The binder covered a loop-rich surface of an ATP-dependent zinc protease from Alteromonadales, where a hydrophobic patch of isoleucine, tyrosine and valine lay among acidic and polar residues.

Target sequence: MTQKKIVGAVEWCDLPALFITDLNVRVDTGAATSSLHVDNIEEIEVDEELWISFDIHPDIYNVDKVVRSKAKVEGQKRVKSSTATREKRYVIVTPIIMDGVEWEIQLTLTDRSEMTYMMLLGREAMSGRFIVDPEHDFLLTSKD

Starting minibinder: QKIYFSKNFLRRVLRVFREDARKPDPEPLKEVVERLERVIKVAKEKGDYDEEVFKEFEEFLKEVEKKYKKLQ

Computed backbone of the complex, before any changes:
């Protein structure tokens, strides 16, 4: 019987296709889809397909570190609220690495999150892999 | 080269530093002061930022500096 790994409320991840290493990710069982806060979203067209470019600030303690990345848009979600002006979020598919294990996740990009962490890991990304212990942080063994 | 500091990013940084400043020991307060001074310096030298949110940083720096002085 395959056993799931135990993760804490916060873990480390890499997003190699977005050129990000050592990013804190909040484990969020209340969200179906993972999300990442980005800035300066610009739509671009590559070979008649919609792509986006965007800025990521991966280190809140080193504010002059900025990474510009791009990704193919795999979908768009509309976030609706009676008072919100936000009308869409872009969805990409991108590899994530956690504890040396790489797999693809759907990732919603938003520029309006006020959450403390840049990235949230949702249930779709965790399914079949993790059990969450909310009392602790950083429970995955570092690869060294 | 200019670094864009969105309103939401700066408020996130401010929230983290406010939590760091709630710790009971004086050493975290010194670190928060140093980090706030760094953010302000980078923003003024390289930044493109929202003036109202940046004022929140300057006000918080004064608050933390007062708290740190009381512990000395």

All structures and outcomes here were computed; none was measured. Each design added mutations to the baseline, the best binder so far.

## Design 1

Phe17 to Leu and Val42 to Phe changed residues resting on target Tyr61 and on target Val63 and Asp64, respectively. The design was predicted to bind worse. No reliable pose emerged to show why.

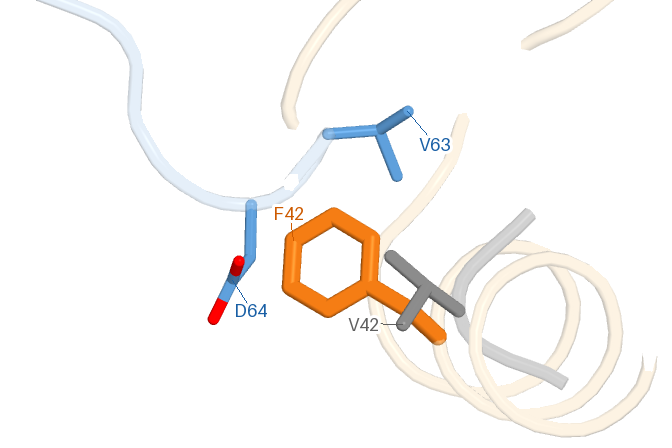
Val42 to Phe (old side chain gray, new orange) beside target Val63 and Asp64 (blue). The close-ups each come from a single predicted structure, whose polar contacts are dashed; the description keeps to bonds found in a majority of the models.

## Design 2

Arg12 to Tyr replaced a first-helix residue spanning target Ile60 and Met115 through Met118. Phe17 to Leu, Arg35 to Asn and Val42 to Tyr altered neighbors of target Tyr61 and Val63. Together they underperformed badly in silico. The pose was uncertain, perhaps because so much packing changed at once.

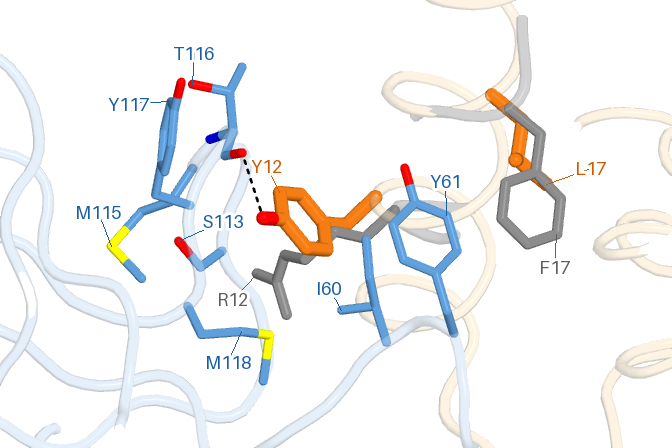
Arg12 to Tyr and Phe17 to Leu near target Ile60, Tyr61 and Met118.

## Design 3

Lys2 to Arg and Ala43 to Ile changed residues without steady target contacts. This pair was predicted to boost binding greatly and became the baseline. Ile43 only grazed target Val63, but binder Val13 gained packing there, and binder Val16 reached target Thr116. The salt bridge to target Asp64 passed from binder Arg38 to Lys46. The larger isoleucine may have resettled the helices, though neither mutation was tested alone.

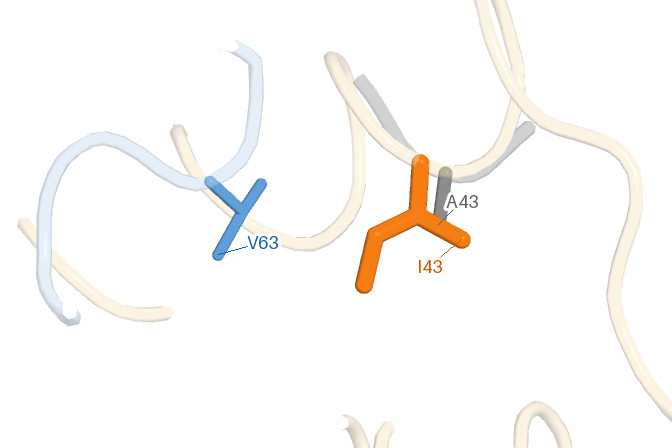
Ala43 to Ile beside target Val63.

## Design 4

Phe5 to Gln, Val13 to Lys and Val39 to Phe altered residues surrounding target Val63, while Arg12 to Trp replaced a hydrogen-bond partner of target His37. The result was expected to be a much weaker binder. It could not be placed reliably; polar groups probably suited the hydrophobic patch poorly.

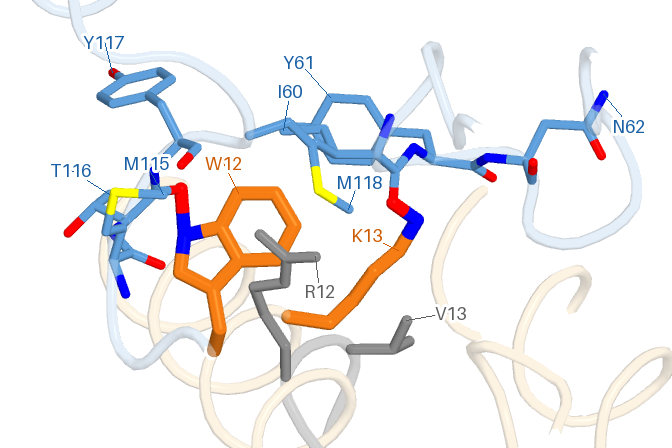
Arg12 to Trp and Val13 to Lys near target Ile60 and Met118.

## Design 5

Ile3 to Val, Asn8 to Asp, Arg12 to Glu and Arg35 to Asn changed partners of target Val66, Asp111, His37 and Tyr61, respectively. They were predicted to diminish binding sharply. Val3 kept its contacts, but Asp8 and Glu12 lost the earlier hydrogen bonds, and Asn35 disengaged. Target Asp111 and Glu114 may have repelled the new acids.

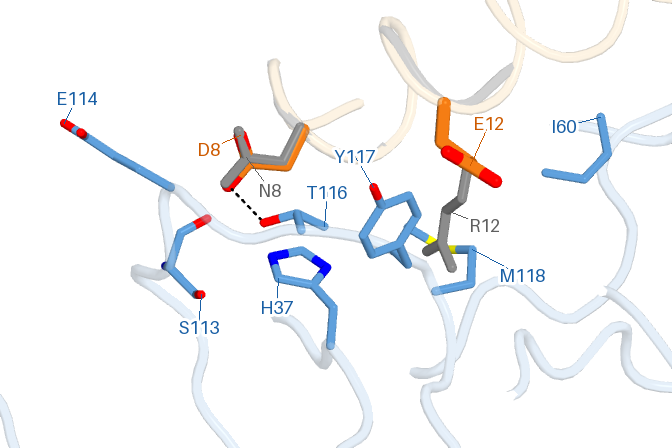
Arg12 to Glu and Asn8 to Asp near target His37 and Ser113, with the old binder overlaid on the new pose.

## Design 6

Phe5 to Gln and Arg15 to Leu replaced residues touching target Val63 and Glu114, respectively; Phe17 to Tyr and Asp20 to Phe changed partners of target Tyr61. In silico, the design underperformed severely. No dependable pose formed, possibly reflecting the loss of Phe5's ring and Asp20's hydrogen bond.

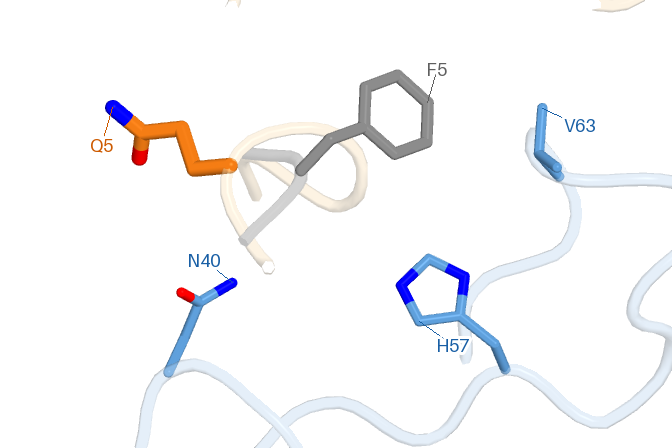
Phe5 to Gln near target His57 and Val63, overlaid on the baseline's pose.

## Design 7

Tyr4 to Phe and Phe5 to Pro altered the loop against target Asn40, His57 and Val63, while Arg12 to Tyr and Val16 to Ala changed neighbors of target Ile60. The design was predicted to bind far worse. Pro5 missed target His57, Ala16 scarcely reached target Ile60, and binder Ile3 and Lys46 lost their contacts. Proline may have distorted the loop while alanine left a gap.

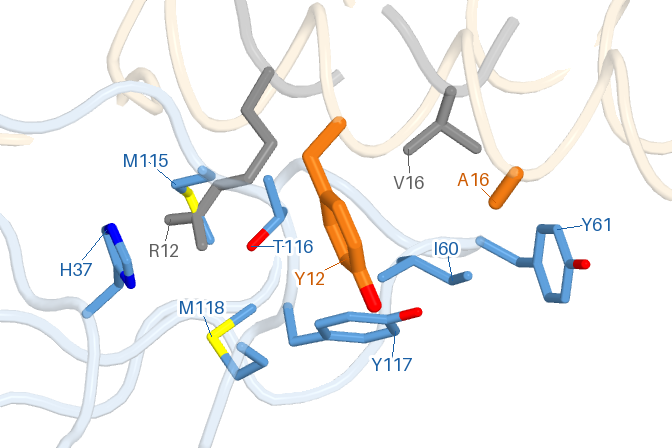
Arg12 to Tyr and Val16 to Ala near target Ile60 and Thr116.

## Design 8

Phe5 to Tyr changed the ring on target His57 and Val63, and Arg15 to Phe removed a hydrogen-bond donor to target Glu114's backbone. Lys41 to Arg and Lys67 to Asp lay outside the interface. Predicted binding was essentially unchanged, and the baseline stayed. Tyr5 hydrogen-bonded to target Val63's backbone, and Phe15 lay against target Glu114 and Met115, perhaps only balancing what was lost.

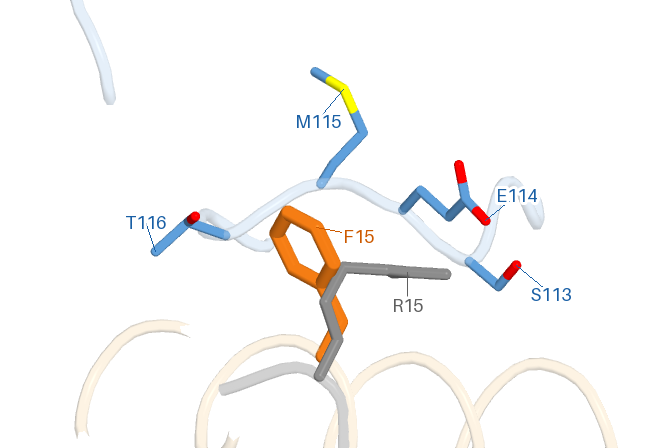
Arg15 to Phe beside target Glu114 and Met115.

## Design 9

Val16 to Tyr and Phe17 to Ile changed two residues against target Tyr61. A much weaker binder was expected. Tyr16 kept valine's partners, but Ile17 hardly reached target Tyr61, and binder Asp20 lost its hydrogen bond to it. The fit around that ring appeared sensitive to shape.

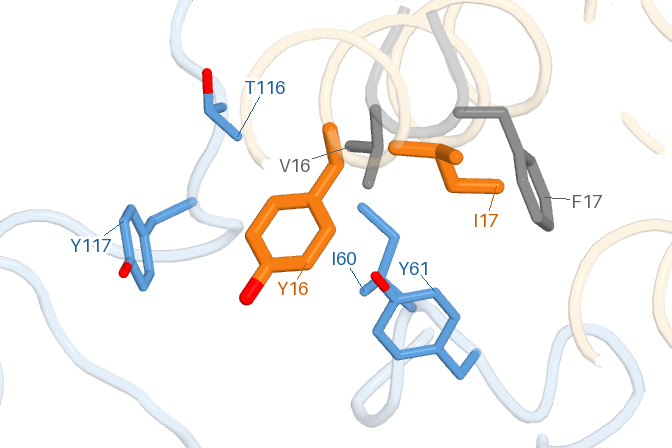
Val16 to Tyr and Phe17 to Ile near target Ile60 and Tyr61.

## Design 10

Tyr4 to Asn, Arg15 to Phe and Val39 to Ala changed partners of target Asn40, Glu114 and Val63, respectively; Arg22 to Lys lay off the interface. The design outperformed the baseline in silico and replaced it. Asn4 kept the backbone hydrogen bond, Phe15 added target Met115, Ala39 only brushed target Val63, and binder Arg12 bonded to target Arg112's backbone. Since Phe15 brought no net gain in design 8, the other mutations may have contributed.

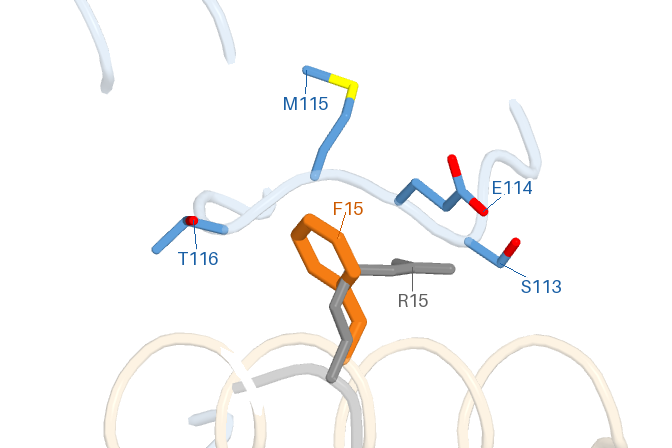
Arg15 to Phe near target Ser113 through Thr116.

## Design 11

Asn4 to Tyr, Phe5 to Tyr, Val13 to Trp and Asp20 to Arg altered residues touching target Asn40, His57, Ile60 and Tyr61, respectively. These mutations were predicted to diminish binding greatly. Trp13 added a hydrogen bond to target Ile60's backbone, but binder Ser6 and Phe9 lost packing on target Asp39 and Met118. Tryptophan's bulk may have wedged the surfaces apart.

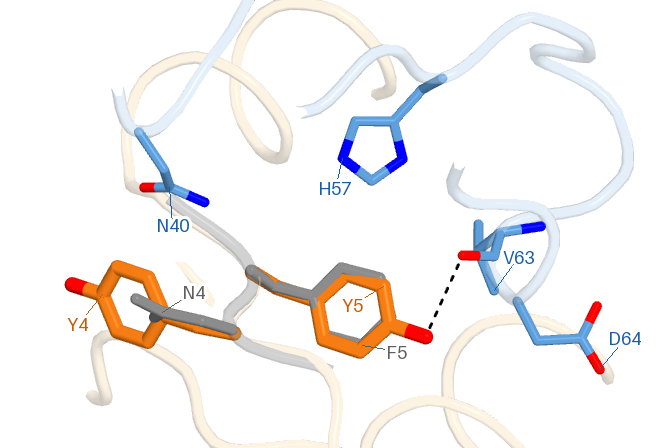
Phe5 to Tyr and Asn4 to Tyr near target Asn40 and Val63.

## Design 12

Asn4 to Lys and Phe5 to Tyr, at positions touching target Asn40 and Val63, accompanied Lys22 to Arg and Lys70 to Ala outside the interface. The design roughly matched the baseline in silico and was not kept. Tyr5 again added its hydrogen bond. Lys4 retained the bond to target Asn40, presumably because it depended on the binder's backbone.

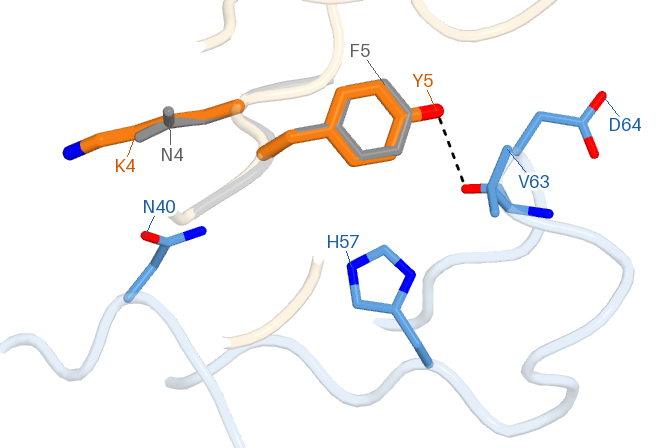
Phe5 to Tyr and Asn4 to Lys near target Asn40 and Val63.

## Design 13

Phe9 to Pro removed a ring contacting target His57, Val63 and Met118. Phe15 to Arg and Arg38 to Lys changed partners of target Met115 and Asn62, and Glu37 to Arg a noncontacting residue. The design was predicted to bind much worse. Its pose was unresolved; proline probably both sacrificed packing and disrupted the first helix.

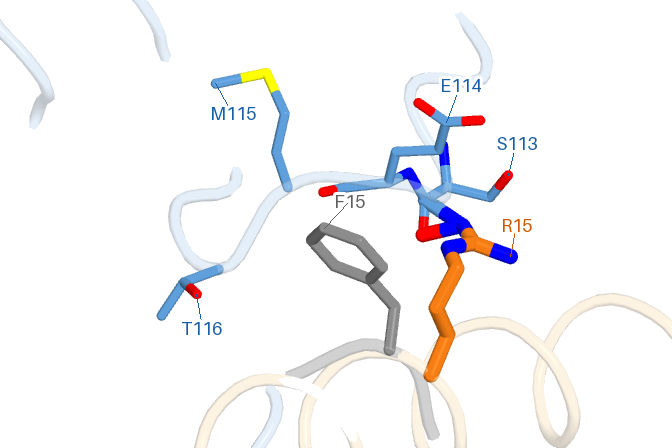
Phe15 to Arg beside target Glu114 and Met115.

## Design 14

Arg11 to Lys changed a residue grazing target Ser113, and Arg38 to Lys one hydrogen-bonded to target Asn62. Predicted binding held steady, so the baseline remained. Lys11 made no steady contact and Lys38 kept the bond, suggesting that either basic side chain sufficed.

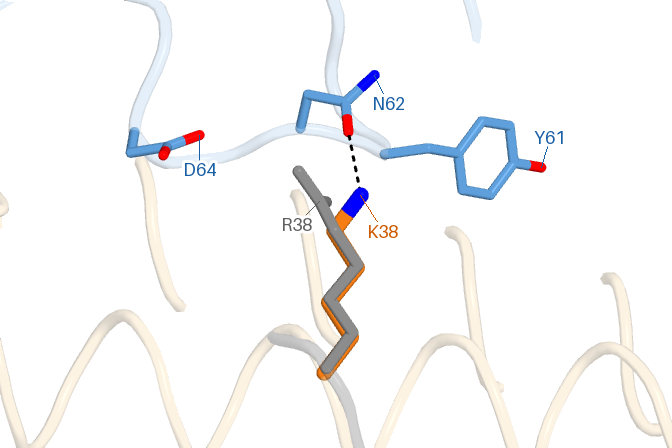
Arg38 to Lys near target Asn62 and Asp64.

## Design 15

Arg12 to His changed a residue touching target His37, Ile60, Ser113 and Met118, and Phe15 to Leu one on target Glu114 and Met115. The design was expected to bind about equally and was set aside. Leu15 still met target Glu114. His12 kept target His37 and Met118 and bonded to target Met115's backbone, apparently reproducing arginine's mix of packing and hydrogen bonding.

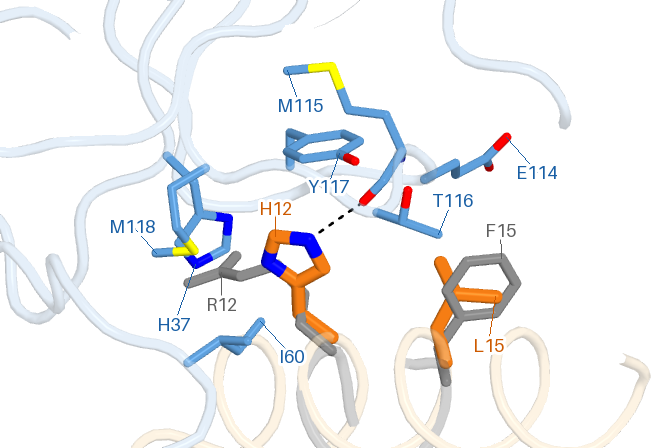
Arg12 to His and Phe15 to Leu near target His37, Glu114 and Met115.

## Design 16

Ile3 to Met, Asn4 to Ser and Ser6 to Arg changed loop residues touching target Val66, Asn40 and Asp39, respectively; Phe9 to Val shortened the side chain on target His57, Val63 and Met118. The combination underperformed heavily in silico. No trustworthy pose emerged, though losing the ring was again a plausible cause.

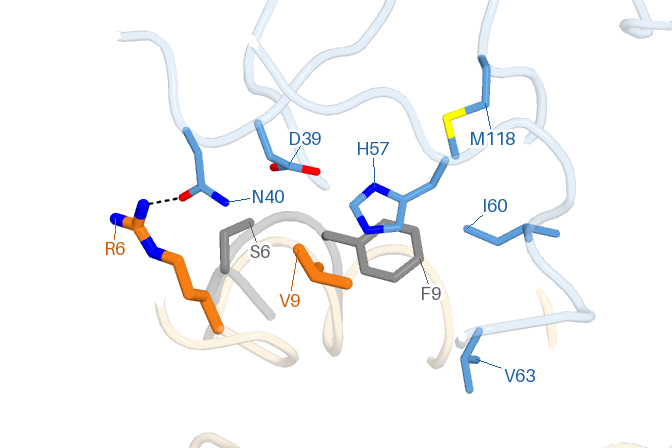
Phe9 to Val and Ser6 to Arg near target Asp39, His57 and Met118.

## What the predictions favored

Design 10 was best overall, predicted to bind far better than the start, with a moderately confident interface. It carried Lys2 to Arg, Tyr4 to Asn, Arg15 to Phe, Arg22 to Lys, Val39 to Ala and Ala43 to Ile.

Final sequence: QRINFSKNFLRRVLFVFREDAKKPDPEPLKEVVERLERAIKVIKEKGDYDEEVFKEFEEFLKEVEKKYKKLQ

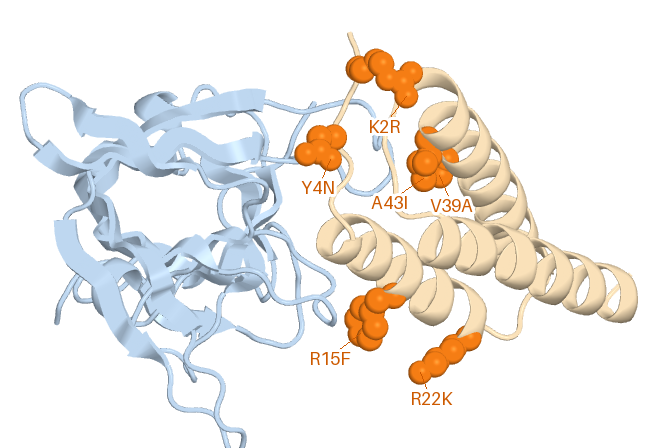
The final complex, with target pale blue, binder pale orange and mutated side chains as orange spheres.

The predictions favored a hydrophobic binder face over target His57, Ile60, Tyr61 and Val63: aromatic rings at positions 5, 9 and 17, and compact valines at 13, 16 and 42. Around it, binder Ser6, Asn8, Asp20 and Arg38 supplied hydrogen bonds, and Lys46 paired with target Asp64. Binder position 12 suited arginine or histidine, 15 accepted phenylalanine or leucine, and 4 tolerated several side chains.

Designs fared poorly with proline at binder positions 5 or 9, acids at 8 and 12, or bulky rings replacing those valines, although each of these changes came with others.